Substitutions in a nanobody against a DUF2059 domain-containing protein

The starting design is a 121-residue nanobody: QVQLQESGGGLVQAGGSLRLSCAASRSLSSINNVNWYRQPPGMQRELVATIISSGGTFYADSVKGRFTISRDRARNTVYLQMNSLKPEDTGVYYCNAEGLSSSSMEYGSYWGQGTQVTVSS

It sits against a mostly helical surface of its target, a DUF2059 domain-containing protein: MRRTTAWTFFFAATLAFGQSEDSALKMVKALRLGDNLAGLTYQIAKTTTTFKIVETTLNPQKADELLKAEMALVLPKYREQWNANLAQAWAPLMTAAEFDSVASDKQQSPFAGKFVSLQDKAGAAMKVNSEPLLKTVLKEVLSGVFEKATPKK

Predicted structure:
Amino acid sequence: MRRTTAWTFFFAATLAFGQSEDSALKMVKALRLGDNLAGLTYQIAKTTTTFKIVETTLNPQKADELLKAEMALVLPKYREQWNANLAQAWAPLMTAAEFDSVASDKQQSPFAGKFVSLQDKAGAAMKVNSEPLLKTVLKEVLSGVFEKATPKK
Amino acid sequence: QVQLQESGGGLVQAGGSLRLSCAASRSLSSINNVNWYRQPPGMQRELVATIISSGGTFYADSVKGRFTISRDRARNTVYLQMNSLKPEDTGVYYCNAEGLSSSSMEYGSYWGQGTQVTVSS
């Protein structure tokens, strides 16, 4: 009884969550919410000692161009996972039907107000679930910029 | 939060060597880079050396060829080997680690308390 009940309940909960997450992912893609990876990576990278070394070694213009070029090489590899993480952050906040409505009708959706009111909660969840991915992205971008600006002797 | 503990400073005669250590409270794999700074008496703090997560290194011109930065990932420790020391190398040496905060996706900068290096003529 305990093992059968736990198995059935766990399986049903997993299916229900997966459907909401799929709709959340459609909304994330439709609204292009994942485009913020580039802005966030760029803003943080510019504050690092690694980038300051690159600016001193080259000059600010060339360092900025190199950073943007390196981001163009690196970020596409992580875009899918970044969108999936956003979908996970949103999934518990709205129903599949509400996600589908916002994805389709955007600002015209009857749930647009609800979407806006939940952005801070989704953002907080995203910070928790996506810190490892952002660490990986930053590490790869900054390492590439550093190596290209400061060749080993 | 990353806590850093420097050690290995002291008094040494010109031409001598010292090895500074910077032990981190958590894995260096979560840190983008580790830097050594120094503050000479009456002067501003200056960057001495950097090691990034991929192993790339950078040295200030004044120490290039004399100082070597390295790391031991198993011990979560970064070293600064200082050879051919000069009186102008005298100062407080600080370890600095940078990386994302685990709680907020904010880029953090963490400092040790510093270790004194004095090079006598």

Numbering is sequential along each chain. In the binder's CDR3 loop, Leu100 and Met105 share target Leu134, Tyr107 rests on target Ile44 and Thr48, and Glu98 hydrogen-bonds to target Thr49. In CDR2, Ile52 and Phe58 meet target Phe146, while CDR1 reaches target Lys139. All structures and binding outcomes here are computed, with no experiment behind them. Every substitution is in the binder, and each trial is built on and compared with the best design so far.

Is predicted binding better, worse or the same with Ile52 to Gly, Phe58 to Tyr, Ser102 to Thr and Met105 to Phe?

Result: Far worse. The binder can no longer be placed reliably. Glycine removes the side chain that lay against target Ser143 and Phe146, a plausible cost, but this trial cannot separate the four substitutions.

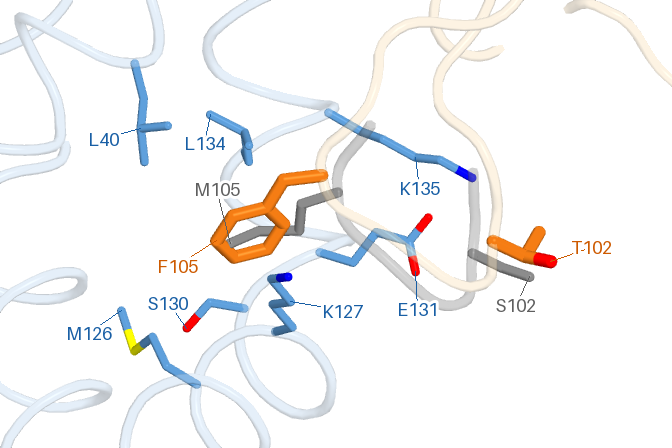
Met105 to Phe and Ser102 to Thr near target Lys127, Glu131 and Leu134, with old side chains gray, new ones orange and target residues blue. Only one of the repeated predictions is pictured each time, with dashes for its possible hydrogen bonds; only those that persist from model to model count as bonds in the text.

What is the predicted effect on binding of Ser30 to Asp, Glu98 to Thr, Leu100 to Glu and Tyr107 to Pro?

Result: Strongly negative. No dependable pose emerges. Three CDR3 contact residues change together, and a charge replaces the leucine beside target Leu134 and Leu138. Any of these could contribute.

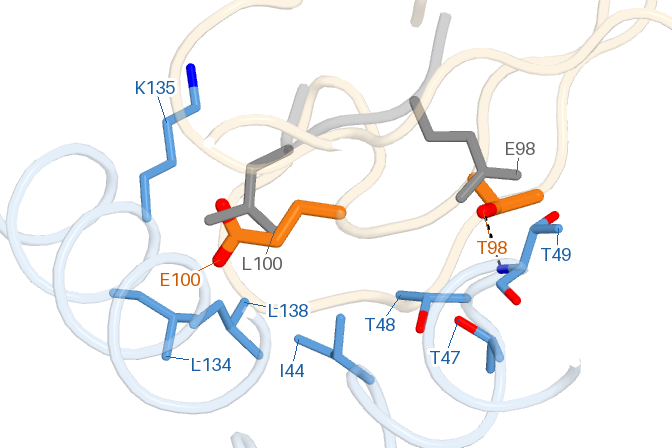
Leu100 to Glu and Glu98 to Thr, with target Thr49, Leu134 and Leu138.

Is predicted binding better after Met105 to Phe alone, or not?

Result: Better, yes. The ring keeps methionine's contacts with target Lys127, Ser130, Glu131 and Leu134 and adds Leu40, Trp82 and Met126. It appears to fill a hydrophobic pocket more completely, and it is carried forward. The first trial's loss therefore involves its other substitutions.

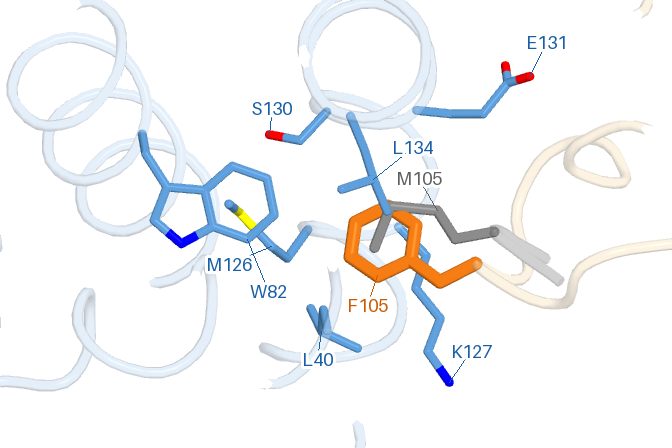
Met105 to Phe among target Leu40, Trp82, Met126 and Leu134.

Does the Ser103 to Val variant outperform the best design so far at predicted binding?

Result: No, it underperforms. This CDR3 serine brushes target Lys127, Val128 and Glu131, whereas valine brushes only Lys127. Binder Tyr107 gains contact with target Leu138, but a branched side chain may suit this part of the loop poorly.

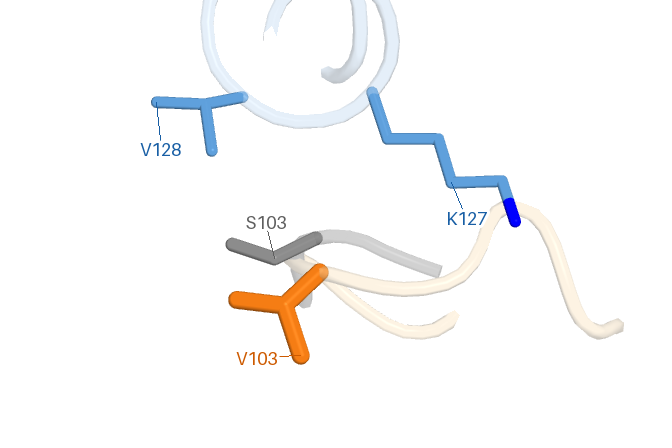
Ser103 to Val beside target Lys127 and Val128.

Is the Gly56 to Lys variant expected to bind better, worse or the same?

Result: Far worse. The CDR2 glycine only grazes target Phe146, while lysine lies against Phe146 and Glu147. The added contact does not explain the loss; the loop may need glycine's backbone freedom.

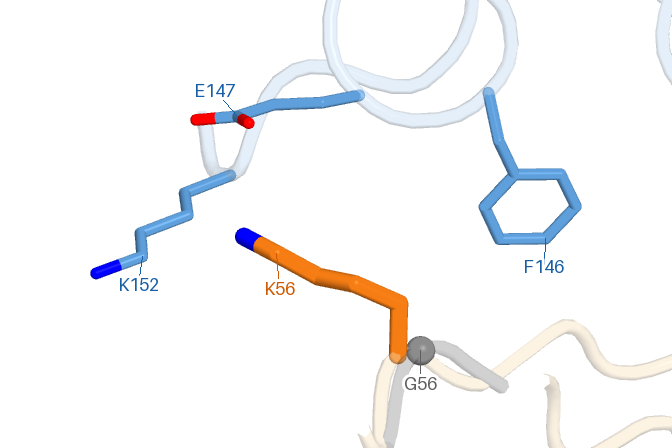
Gly56 to Lys with target Phe146, Glu147 and Lys152.

What is the effect of Ser103 to Trp on modelled binding?

Result: Strongly negative. Serine's light contact with target Lys127, Val128 and Glu131 gives way to an uncertain placement of the binder. Together with valine, this suggests little room for bulk here.

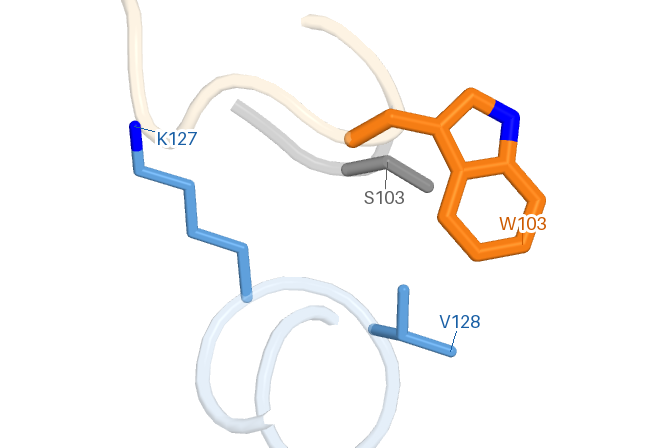
Ser103 to Trp beside target Lys127 and Val128.

Is computed binding better after Phe105 to Glu, or not?

Result: No, it is far worse. The variant has no reliable pose. A carboxylate probably cannot replace the ring among target Leu40, Trp82 and Met126, since burying a charge among nonpolar groups is costly. Phe105 stays.

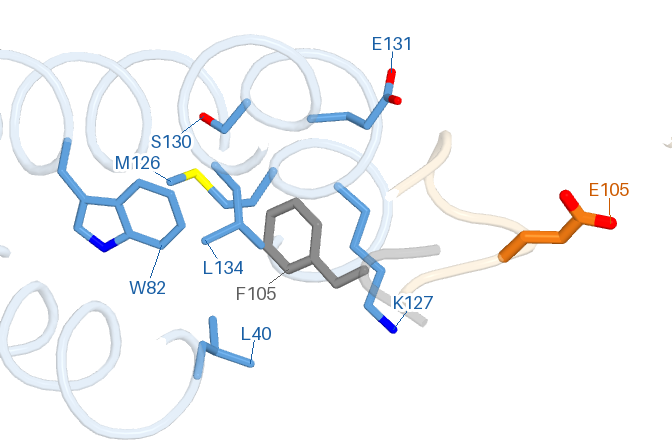
Phe105 to Glu, laid onto the earlier design's pose, with target Leu40, Trp82 and Met126.

Does the Ser102 to Arg variant outperform the best design so far at predicted binding?

Result: Yes, it outperforms. Both residues only skim target Glu131, though binder Ser103 now settles against target Val128. A positive charge near the glutamate may help, but no salt bridge appears. Arg102 is kept.

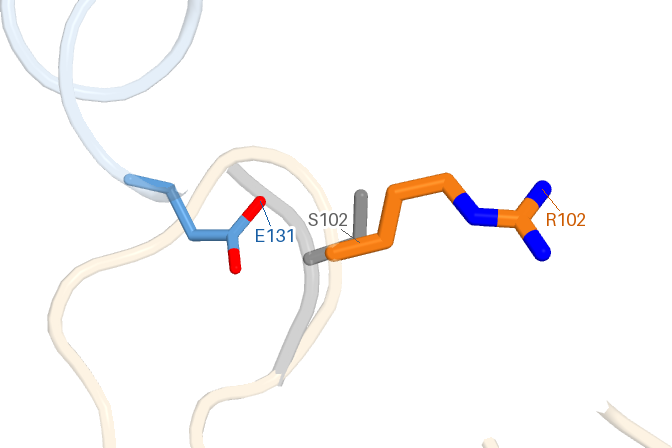
Ser102 to Arg near target Glu131.

Is predicted binding better, worse or the same with Ser103 to Gly?

Result: Better. Serine's packing against target Val128 becomes faint contact with Lys127, Val128 and Glu131, so added contact is not the explanation. All three substitutions here fit a preference for a small, flexible residue. Gly103 is kept.

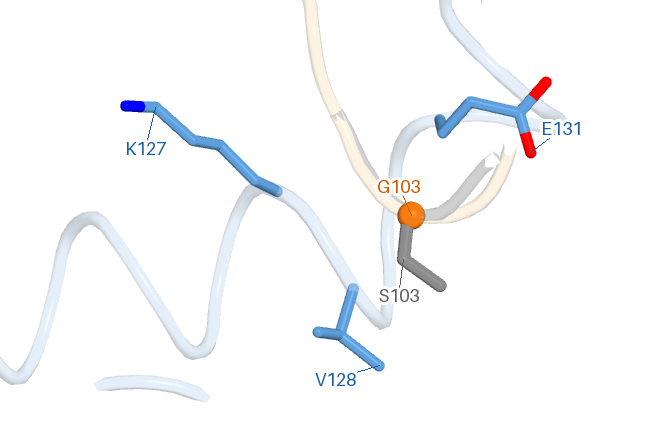
Ser103 to Gly with target Lys127, Val128 and Glu131.

What is the predicted effect on binding of Ser30 to Asp, Asn32 to Ile, Thr57 to Leu and Ser104 to Thr?

Result: Positive. In CDR1, Asp30 turns a glancing contact with target Lys135 into a salt bridge, and binder Asn33 gains a hydrogen bond to target Thr50. Positions 32, 57 and 104 remain in slight contact, near target Leu142, Phe146 and Lys127 respectively. The charge pair is a plausible contributor but is not tested alone. All four are carried forward.

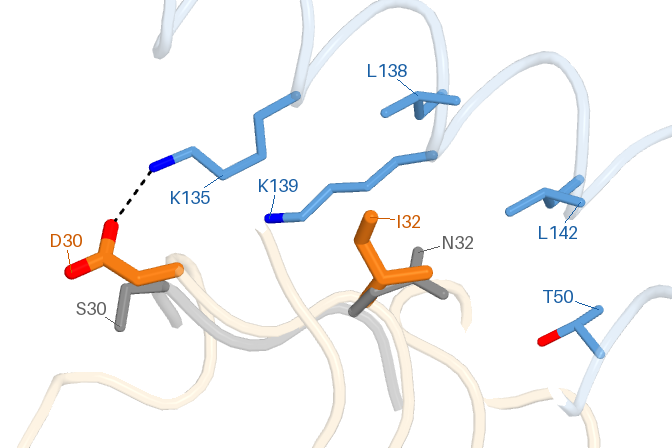
Asn32 to Ile and Ser30 to Asp, with target Lys135, Leu138, Lys139 and Leu142.

Is modelled binding better after Ser53 to Asp, or not?

Result: Not better; about unchanged. Aspartate keeps serine's packing against target Lys139 and adds a salt bridge. The cost of drawing charges out of water may offset their attraction. Ser53 stays.

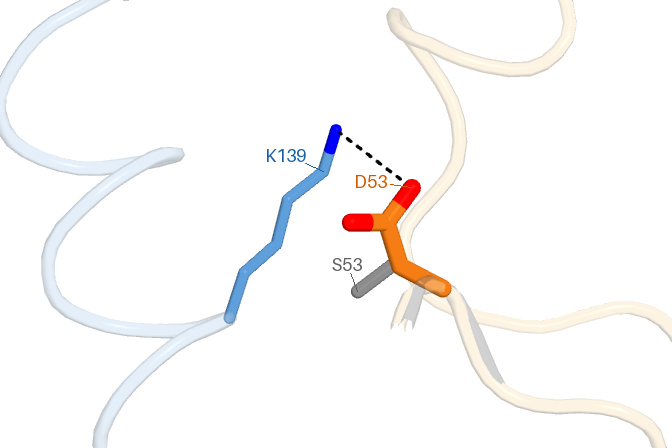
Ser53 to Asp beside target Lys139.

Does the Ser29 to Asn variant outperform the best design so far at predicted binding?

Result: No, they perform alike. Both residues make a backbone hydrogen bond with target Lys139, which probably leaves the side chain little to do. Ser29 stays.

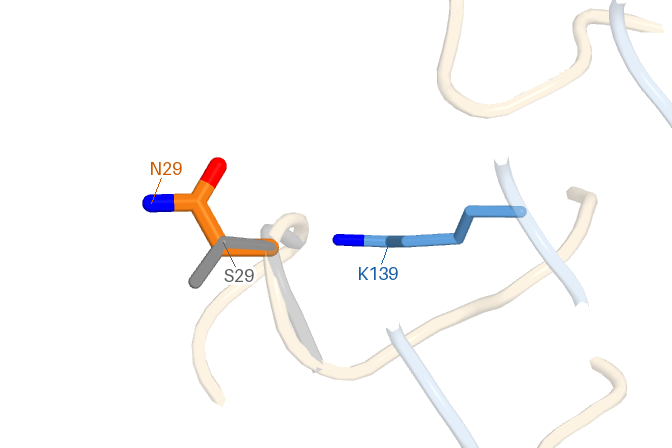
Ser29 to Asn beside target Lys139.

Is computed binding better, worse or the same with Ile31 to Phe and Gly108 to Arg?

Result: Better. Position 31 only grazes target Lys139 before and after, and position 108 has no lasting target contact either way. The contacts explain neither the gain nor which substitution supplies it. Both are kept.

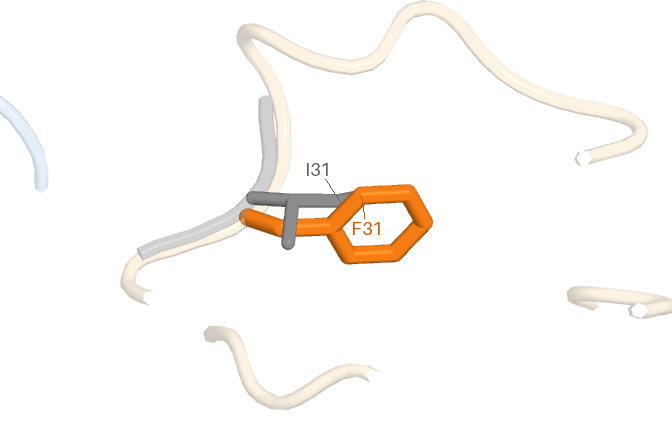
Ile31 to Phe, with no target residue close enough to draw.

What is the predicted effect on binding of Asn33 to Ser, Ser53 to Asp, Phe58 to Tyr and Tyr107 to Leu?

Result: About neutral. Ser33 loses the hydrogen bond to target Thr50, Asp53 pairs with target Lys139, and Tyr58 keeps phenylalanine's contacts. Leu107 retains target Ile44 and Thr48 and adds Thr47. Binder Ile32 and Leu100 also gain packing against target Leu138 and Ile44 respectively. Gains and losses may cancel, and none of the four is kept.

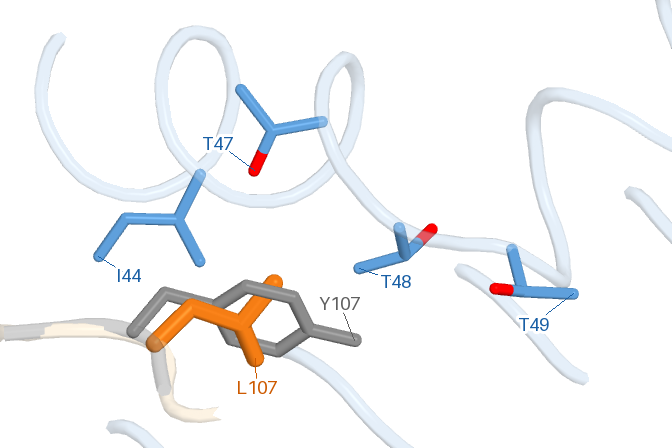
Tyr107 to Leu with target Ile44, Thr47, Thr48 and Thr49.

Is predicted binding better after binder Thr50 to Gln, or not?

Result: Not better; about unchanged. The longer glutamine still meets target Ile53 and adds hydrogen bonds to target Thr49 and Thr50. Target Thr49 also gains a hydrogen bond with binder Asn33 but loses packing with binder Asn35. The new bonds may merely replace bonds to water. Threonine stays.

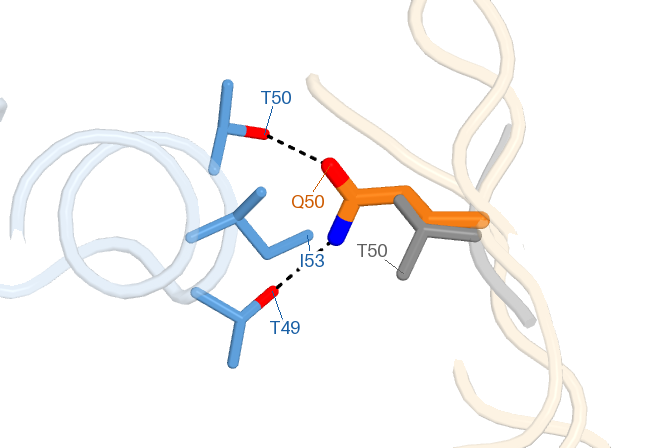
Binder Thr50 to Gln with target Thr49, Thr50 and Ile53.

Does Phe58 to Tyr alone outperform the best design so far at modelled binding?

Result: No, they perform alike. Either ring rests against target Ile53 and Phe146, and the hydroxyl seems to add little. Phe58 stays.

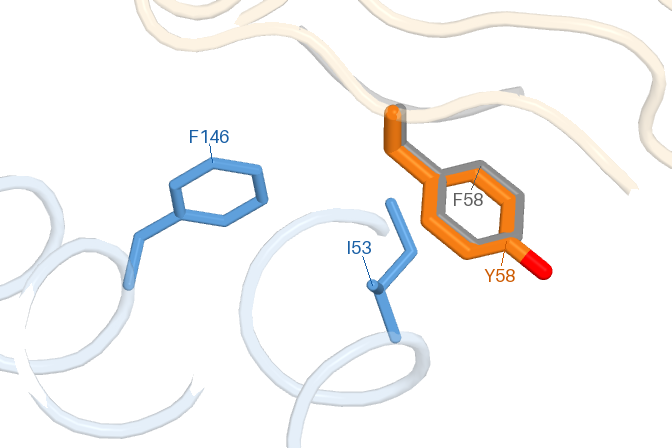
Phe58 to Tyr with target Ile53 and Phe146.

Is the Ser29 to Leu variant expected to bind better, worse or the same?

Result: About the same. The backbone hydrogen bond with target Lys139 persists, as it does with asparagine, so polar and nonpolar side chains both seem tolerated. Ser29 stays.

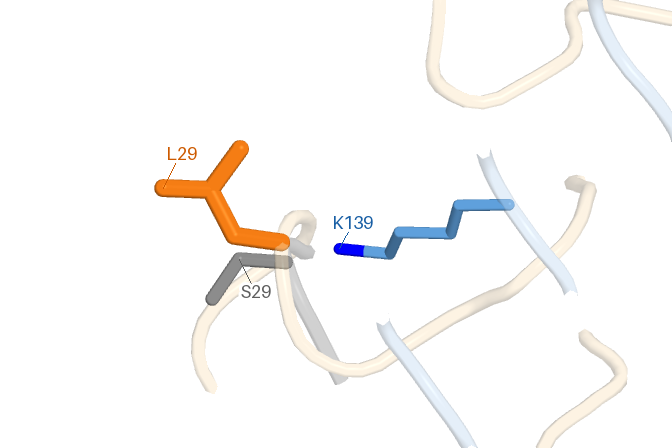
Ser29 to Leu beside target Lys139.

What is the effect of Ser101 to Asn on predicted binding?

Result: About neutral. Both small polar residues hardly reach target Glu131, so the exchange probably changes little. Ser101 stays.

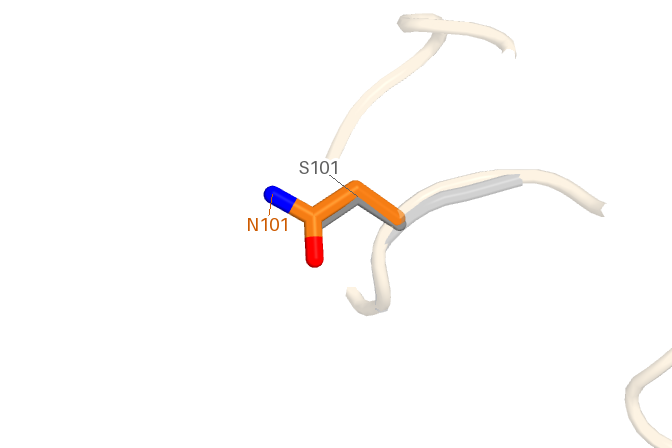
Ser101 to Asn, with no target residue close enough to draw.

The best design overall carries Ser30 to Asp, Ile31 to Phe, Asn32 to Ile, Thr57 to Leu, Ser102 to Arg, Ser103 to Gly, Ser104 to Thr, Met105 to Phe and Gly108 to Arg. Its interface is confidently modelled, and its predicted binding is far better than the starting design's.

Final sequence: QVQLQESGGGLVQAGGSLRLSCAASRSLSDFINVNWYRQPPGMQRELVATIISSGGLFYADSVKGRFTISRDRARNTVYLQMNSLKPEDTGVYYCNAEGLSRGTFEYRSYWGQGTQVTVSS

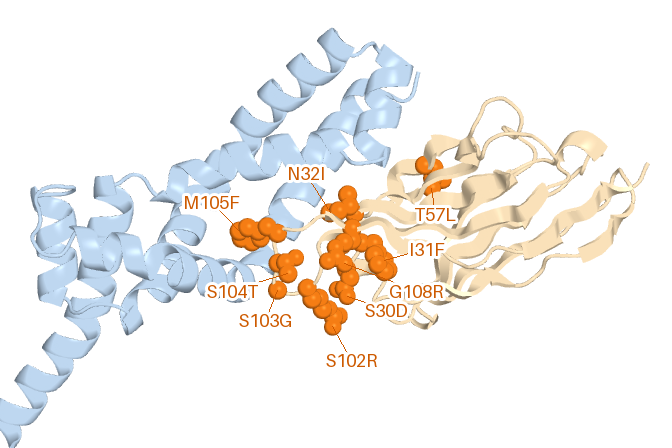
The whole final complex, with the target pale blue, the binder pale orange and side chains that differ from the start as orange spheres.

The predictions favor a hydrophobic, aromatic side chain at binder position 105, reaching target Leu40, Trp82 and Met126, with glycine at 103 and arginine at 102. Each is supported by a single substitution. Binder Leu100 covers target Leu134 and Leu138, Tyr107 meets target Ile44, and Ile52 and a ring at 58 cover target Phe146. Polar contacts join binder Glu98 to target Thr49, Asn33 to target Thr50 and Asp30 to target Lys135. Apart from 58, these latter positions are tested only in groups, so their individual needs are less certain.

The predictions disfavor a negative charge at 105, bulk at 103 and lysine in place of Gly56, and they suggest caution in stripping Ile52 or disturbing Glu98, Leu100 and Tyr107 together. Extra polar contacts at binder positions 50 and 53 bring no clear predicted gain, so filling the hydrophobic pocket and keeping position 103 small come first.